A phenylalanine on a helix, flanked by glutamines and aliphatic side chains, marks this site on mouse Fgd5 (FYVE, RhoGEF and PH domain-containing protein 5). The binder is a nanobody. Every structure and outcome here is computed, with no binding measured.

Target: RALVIAQELLSSEKAYVQMLQHLSLDFHGAVLRALENVEQEGREPLAQEELRQGLRELPAICDLHQGILESLEQRLGDCGEGQPQVADIFLAREQEFEHHAAHILQFDRYLGLLAESCLLSPRLATTVREFEQSSQGGGQSMKHRMLRVVQRLFQYQVLLTDYLNNLCPDSAEYDNTQSALTLISKVTDRANES

Starting nanobody: QLQLVETGGGLVKPGGSLRLSCVVSGFTFSRYWMAWVRQAPGKELEWVSSISSSGSYTYYEDSVKGRFTISTDNAKNTLYLQMSSLKPEDTAVYYCARESIYDRTLDEYFDHWGQGTQVTVSS

Co-folded model of the target and the binder:
Amino acid sequence: RALVIAQELLSSEKAYVQMLQHLSLDFHGAVLRALENVEQEGREPLAQEELRQGLRELPAICDLHQGILESLEQRLGDCGEGQPQVADIFLAREQEFEHHAAHILQFDRYLGLLAESCLLSPRLATTVREFEQSSQGGGQSMKHRMLRVVQRLFQYQVLLTDYLNNLCPDSAEYDNTQSALTLISKVTDRANES
Amino acid sequence: QLQLVETGGGLVKPGGSLRLSCVVSGFTFSRYWMAWVRQAPGKELEWVSSISSSGSYTYYEDSVKGRFTISTDNAKNTLYLQMSSLKPEDTAVYYCARESIYDRTLDEYFDHWGQGTQVTVSS
């Protein structure tokens, strides 16, 4: 049972990384290029540089999760029918998870800056609208897509809790999983202080 | 058997209020984030609001922030959307939706939907 939950962690991480790559490579690049065109036209929104800096956090979050995915693929590809060992993958990345939480704390601010910039740039507004309309899922605004970044931390809590409940309590993996849950809980608490 | 059943829609004048309800069965309500999504006539689906599985964290689309309040009652397995200061542009079918945890595809974030309830805001 623990292996099944670890496999679900892997498969959901794969889908999440694909979403992050879409945001950090496609959307982020298109928005930055549209902002360059605004500068060339002599229109500079007051918060334009701050928006650029905030959007650069998406690649860092993507890199974090790419690393988690690669580690999960290696661990579970090598595991066969043995006991999984995945909790240390999260423990090794405490500082990166705190960076993830810091991005979340800035989330509403960055979306507000994007909305202001869209008022000043019809090209940027068109870029954002086209990206929102390209989604396969229903009801997905840019704000809801960015909310999925926040939700992933809570999804880890659910998955790791289920995983823990299927581990032998005196195993090292049980202890490591408890520590990973403590880490993720600390990060989610900080992400919601705003 | 998984079910999401919305009620509480209707006709209301601008500035009025409505409370939408979504009664949930067939899954552990407290494990999932829940959402309201709406579709205005001739328009695409629009995410309105989400609530965390614990009920402690709520999120809103900018156009409804300050006017709408999402909440849950875990004892009744019910999700709510309290709508106030309603505007004609809030006219839509409102859907209760469950946000996925597992088996996700790119850009597909809701795995179960109710049948929707009509909200009409007009003079």
């Amino acid at each position: 049972r623990a292996l099944v939950i670890a496999q679900e962690l892997l498969s959901s991480e794969k889908a999440y990384v694909q979403m992050l790559q879409h945001l950090s490579l496609d959307f982020h690049g298109a928005v930055l290029r549209a902002l360059e065109n605004v500068e060339q036209e002599g229109r500079e929104p007051l918060a334009q540089e701050e928006l650029r800096q905030g959007l650069r956090e998406l690649p860092a979050i993507c890199d974090l999760h790419q690393g988690i995915l690669e580690s999960l693929e290696q661990r579970l590809g090598d595991c066969g029918e043995g006991q999984p060992q995945v909790a240390d993958i999260f423990l090794a990345r405490e500082q990166e998870f705190e960076h993830h939480a810091a991005h979340i704390l800035q989330f509403d601010r960055y979306l507000g800056l994007l909305a202001e910039s869209c008022l000043l740039s019809p090209r940027l507004a068109t870029t954002v609208r086209e990206f929102e309309q390209s989604s396969q899922g229903g009801g997905q605004s840019m704000k809801h897509r960015m909310l999925r970044v926040v939700q992933r931390l809570f999804q880890y809590q659910v998955l790791l809790t289920d995983y823990l409940n299927n581990l032998c309590p005196d195993s090292a993996e049980y202890d490591n999983t408890q520590s990973a849950l403590t880490l993720i809980s600390k990060v989610t608490d900080r992400a919601n202080e705003s | 058997q998984l079910q999401l059943v919305e009620t509480g829609g209707g006709l209301v004048k601008p500035g009025g209020s409505l409370r939408l309800s979504c009664v949930v069965s067939g899954f552990t309500f407290s494990r999932y984030w829940m959402a309201w999504v709406r579709q205005a006539p001739g328009k695409e689906l629009e995410w309105v609001s989400s609530i965390s599985s614990s009920g402690s964290y709520t999120y809103y689309e900018d156009s409804v922030k300050g006017r709408f309040t999402i909440s849950t009652d875990n004892a009744k397995n019910t999700l709510y959307l309290q709508m106030s200061s309603l505007k004609p542009e809030d006219t839509a079918v409102y859907y209760c939706a469950r946000e996925s945890i597992y088996d996700r595809t790119l850009d597909e974030y809701f795995d179960h939907w109710g049948q929707g309830t009509q909200v009409t805001v007009s003079s």

Numbering runs sequentially along each chain, without an antibody scheme. The phenylalanine is target Phe154, which meets nanobody Trp33 and Tyr57.

Problem: What does Ser54Gly + Leu106Phe do? Ser54 in CDR2 has no stable contact; Leu106 in CDR3 rests on target Met19.

Solution: The prediction is essentially unchanged. Phe106 also meets Met19, suggesting either hydrophobic side chain serves.

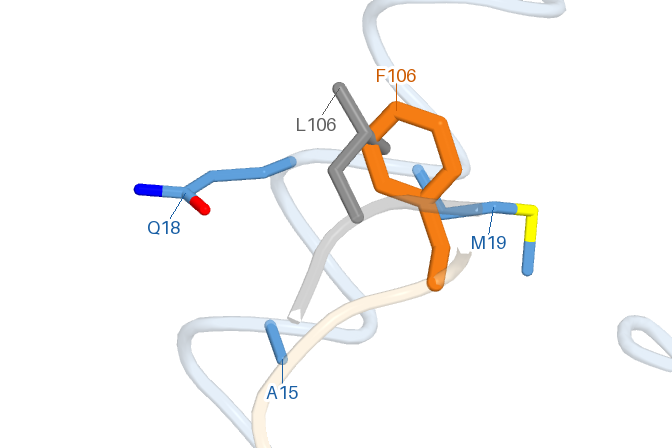
Leu106Phe near target Gln18 and Met19, with the old side chain gray, the new orange and target residues blue. The close-ups each come from a single predicted structure, whose polar contacts are dashed; the discussion ignores those that don't recur across predictions.

Problem: How about Ser54Gly + Arg98Lys + Tyr102Trp? Of these, only CDR3's Tyr102 engages the target, at Glu8 and Leu159.

Solution: It is a draw, so the starting design stays. Trp102 keeps target Leu159 and trades Glu8 for Ser12.

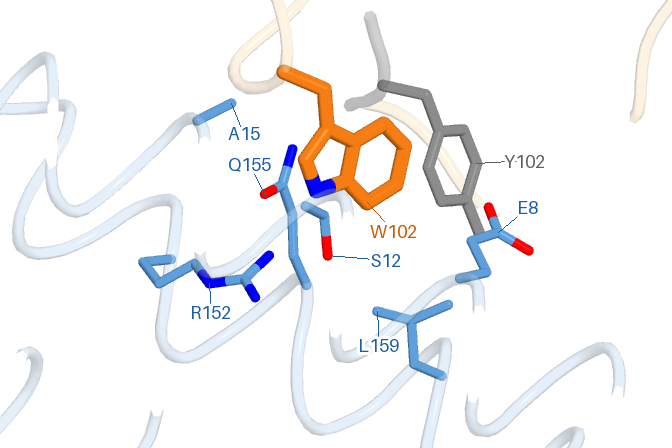
Tyr102Trp near target Glu8, Ser12 and Leu159, with the old binder overlaid on the new pose.

Problem: What comes of Ser54Gly + Ile101Leu? In CDR3, Ile101 lies against target Gln155 and Val158.

Solution: A predicted gain makes this the incumbent. Leu101's backbone hydrogen-bonds to target Gln155, and nanobody Arg104 bonds to target Ser11, while nanobody Ser100 loses its backbone bonds. The loop may settle differently, though neither mutation is tested alone.

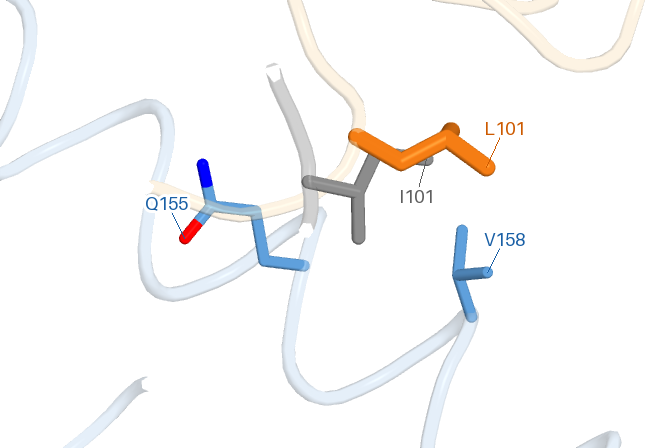
Ile101Leu beside target Gln155 and Val158.

Problem: Where does Leu101Ile + Tyr102Phe lead? Leu101 has that backbone bond, and Tyr102 touches target Leu159.

Solution: The variant ties with the incumbent. Ile101 contacts target Gln155 and Phe102 retains Leu159, so the tyrosine hydroxyl seems dispensable here.

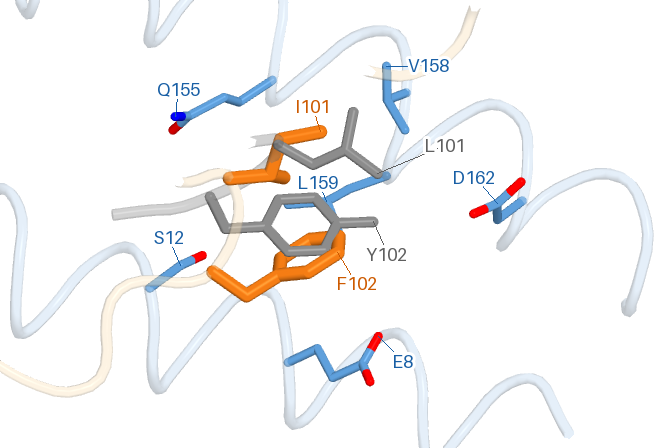
Leu101Ile + Tyr102Phe near target Gln155 and Leu159.

Problem: What about Trp33Phe + Leu101Ile? Trp33 in CDR1 spans target Leu147, Gln151 and Phe154.

Solution: This is a predicted loss. Phe33 keeps target Gln151 and Phe154 but misses Leu147. Since Ile101 is tolerated in the previous variant, the smaller ring is the likelier cause.

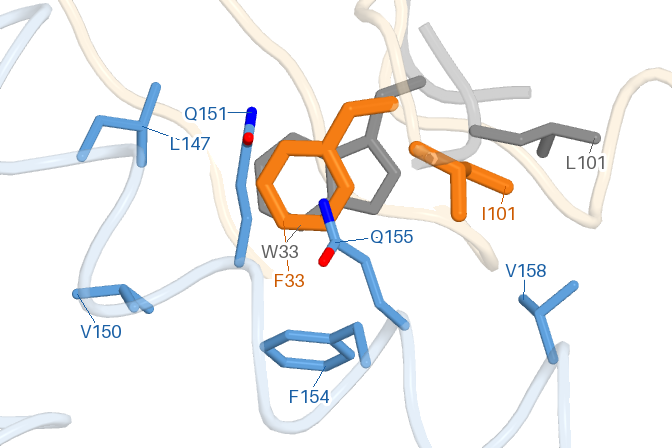
Trp33Phe + Leu101Ile near target Leu147, Gln151, Phe154 and Gln155.

Problem: How does Ser50Thr + Leu101Ile fare? Ser50 in CDR2 grazes target His144 and Leu147.

Solution: A slight predicted loss follows. Thr50 presses against target Leu147, but hydrogen bonds to target Ser11, Gln136 and Ser141 disappear. The added packing may not repay those losses.

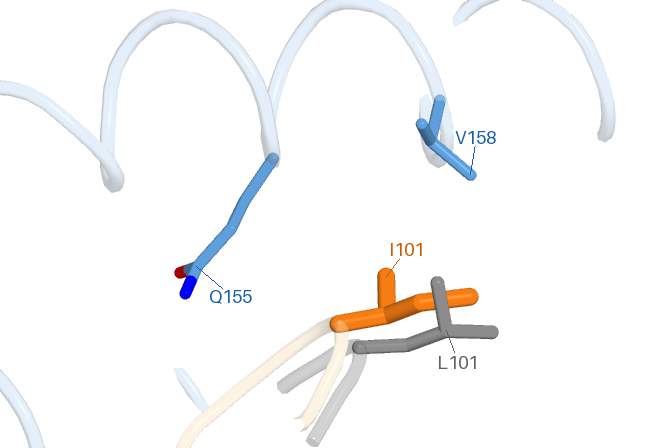
Leu101Ile beside target Gln155 and Val158.

Problem: What happens with Tyr57Asn + Glu99Tyr + Leu101Ser + Leu106His + Asp107Leu? In order, the old residues contact target Phe154 and Asn192; Arg148 and Gln151; Gln155; Met19; and Gln136.

Solution: The prediction hardly moves. Asn57, Tyr99 and His106 hydrogen-bond to target Asn192, His144 and Gln18 respectively, while salt bridges from nanobody positions 31 and 99 vanish. The exchanges plausibly cancel.

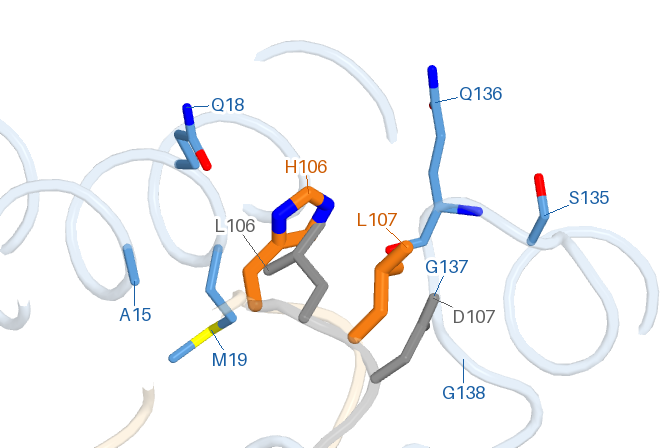
Leu106His + Asp107Leu near target Gln18, Met19 and Gln136.

Problem: What does Leu101Ile + Asp107Ser + Glu108Pro bring? In CDR3, Asp107 hydrogen-bonds to the backbone of target Gln136, and Glu108 has no regular partner.

Solution: It brings a slight predicted loss. Neither Ser107 nor Pro108 holds the target, and nanobody contacts from Tyr102 to target Leu159 and Asp103 to target Arg148 lapse. Proline might constrain the loop, but its effect is not isolated.

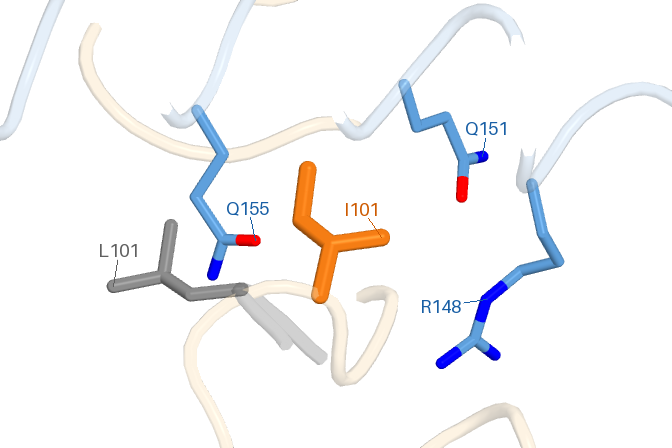
Leu101Ile near target Gln151 and Gln155, with the old binder overlaid on the new pose.

Problem: How does Ala35His + Leu101Val + Asp103Glu + Thr105Ser + Leu106Phe compare? Ala35 in CDR1 has no lasting contact. Leu101 bonds to target Gln155, Asp103 pairs with target Arg148, Thr105 skims target Ala15, and Leu106 meets target Met19.

Solution: The set yields a predicted gain and becomes the incumbent. Val101 nestles against target Val158 and Leu159, His35 brushes target Gln151, and the other new residues make no persistent contact. Nanobody Arg31 and Tyr32 also reach target Val158. Better coverage of this hydrophobic patch may explain the result, though no single mutation can claim it.

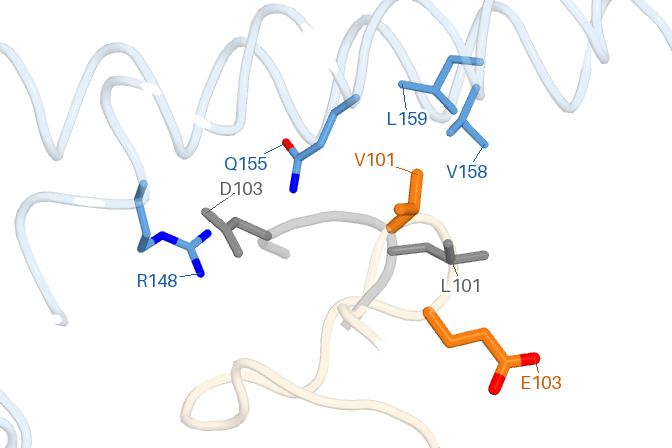
Leu101Val + Asp103Glu near target Arg148, Val158 and Leu159.

Problem: What does Tyr57His do alone? Tyr57 in CDR2 contacts target Leu105, Phe154 and Ala191, and bonds to the backbone of target Thr188.

Solution: The result is level. His57 keeps only target Ala191; a new salt bridge from nanobody Glu103 to target Arg148 may compensate.

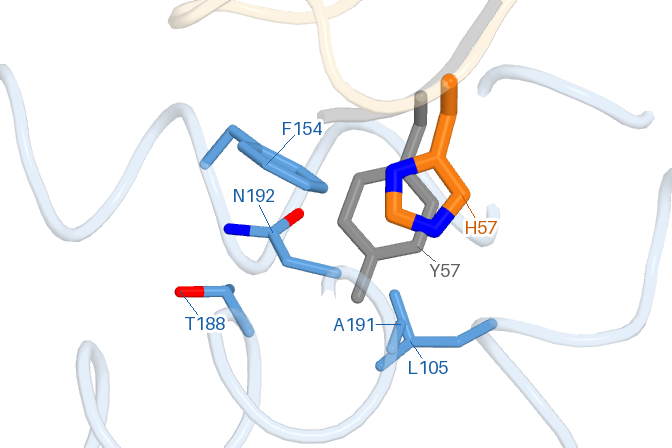
Tyr57His near target Phe154, Thr188 and Ala191.

Problem: And His35Ala + Arg104Lys + Phe106Trp? His35 lightly touches target Gln151, Arg104 forms a salt bridge with target Glu8, and Phe106 lacks a firm partner.

Solution: Nothing much changes overall. Trp106 reaches target Met19, His22 and Arg145, but Lys104 gives up the salt bridge, perhaps offsetting the larger ring's contacts.

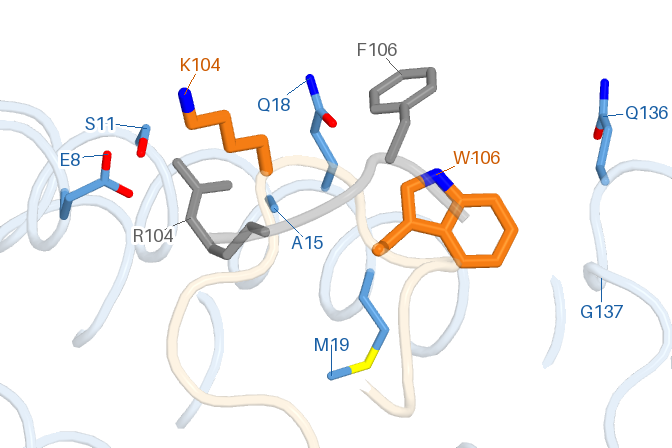
Arg104Lys + Phe106Trp near target Glu8 and Met19, with the old binder overlaid on the new pose.

Problem: What follows from His35Gln + Ser53Ile + Tyr102Met? His35 and CDR2's Ser53 just reach target Gln151 and Phe154 respectively. Tyr102 lies against target Glu8 and Leu159 and hydrogen-bonds to Asp162.

Solution: The predicted loss is large. The nanobody cannot be placed reliably, so contacts offer no explanation. Removing the ring at 102 or crowding position 53 are possibilities only.

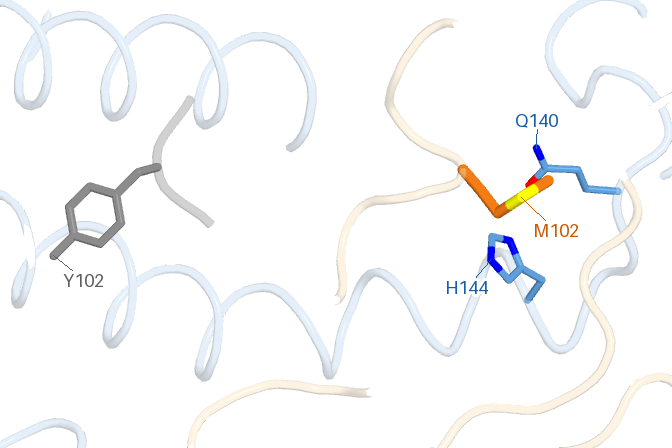
Tyr102Met with target Gln140 and His144, the old binder overlaid on the new pose.

Problem: What is the effect of Thr28Lys + His35Ala? In CDR1, Thr28 has no consistent contact, and His35 only skims target Gln151.

Solution: The variant comes out even, and the incumbent stays. Neither new residue engages the target, suggesting His35 is not essential.

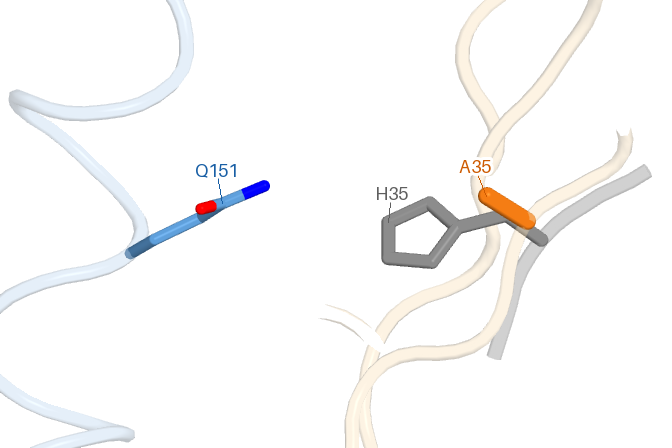
His35Ala beside target Gln151.

Problem: How does Glu103Met turn out? Glu103 in CDR3 has no stable target partner in the incumbent.

Solution: It delivers a predicted gain and is kept. Met103 settles against target Ser12 and Tyr16, while nanobody Phe106 picks up target Gln18. A flexible nonpolar side chain probably suits this helix face better than an unpaired charge, which is costly to bury.

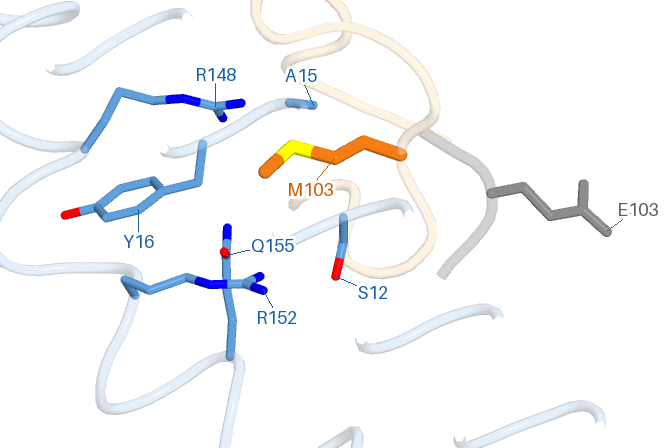
Glu103Met near target Ser12, Tyr16 and Arg148, with the old binder overlaid on the new pose.

That variant is the best overall, with a confidently modelled interface and a large predicted gain over the start. It carries Ala35His + Ser54Gly + Ile101Val + Asp103Met + Thr105Ser + Leu106Phe.

Final nanobody: QLQLVETGGGLVKPGGSLRLSCVVSGFTFSRYWMHWVRQAPGKELEWVSSISSGGSYTYYEDSVKGRFTISTDNAKNTLYLQMSSLKPEDTAVYYCARESVYMRSFDEYFDHWGQGTQVTVSS

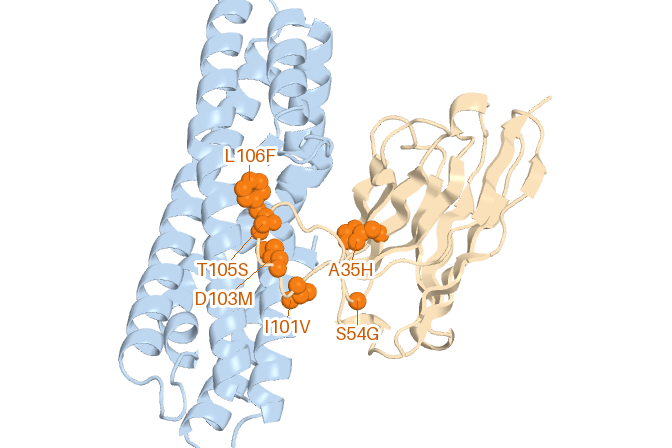
The final complex, with the target pale blue, the nanobody pale orange and side chains that differ from the start as orange spheres.

The predictions favor broad coverage of the helix bearing target Phe154. On the nanobody, that means tryptophan at 33, an aliphatic residue such as valine at 101 for target Val158 and Leu159, and an aromatic ring at 102. Methionine at 103, facing target Ser12 and Tyr16, is the one improvement traced to a single mutation.

Around this core, nanobody Arg31, Asp62 and Arg104 complement the charges of target Asp162, Lys143 and Glu8, and nanobody Trp47, Tyr109 and Phe110 gather around target His144. Nanobody positions 57 and 106 tolerate some variety. The models argue against shrinking Trp33 and, more tentatively, against the combinations containing Ser50Thr or Asp107Ser + Glu108Pro. Above all, they disfavor His35Gln + Ser53Ile + Tyr102Met.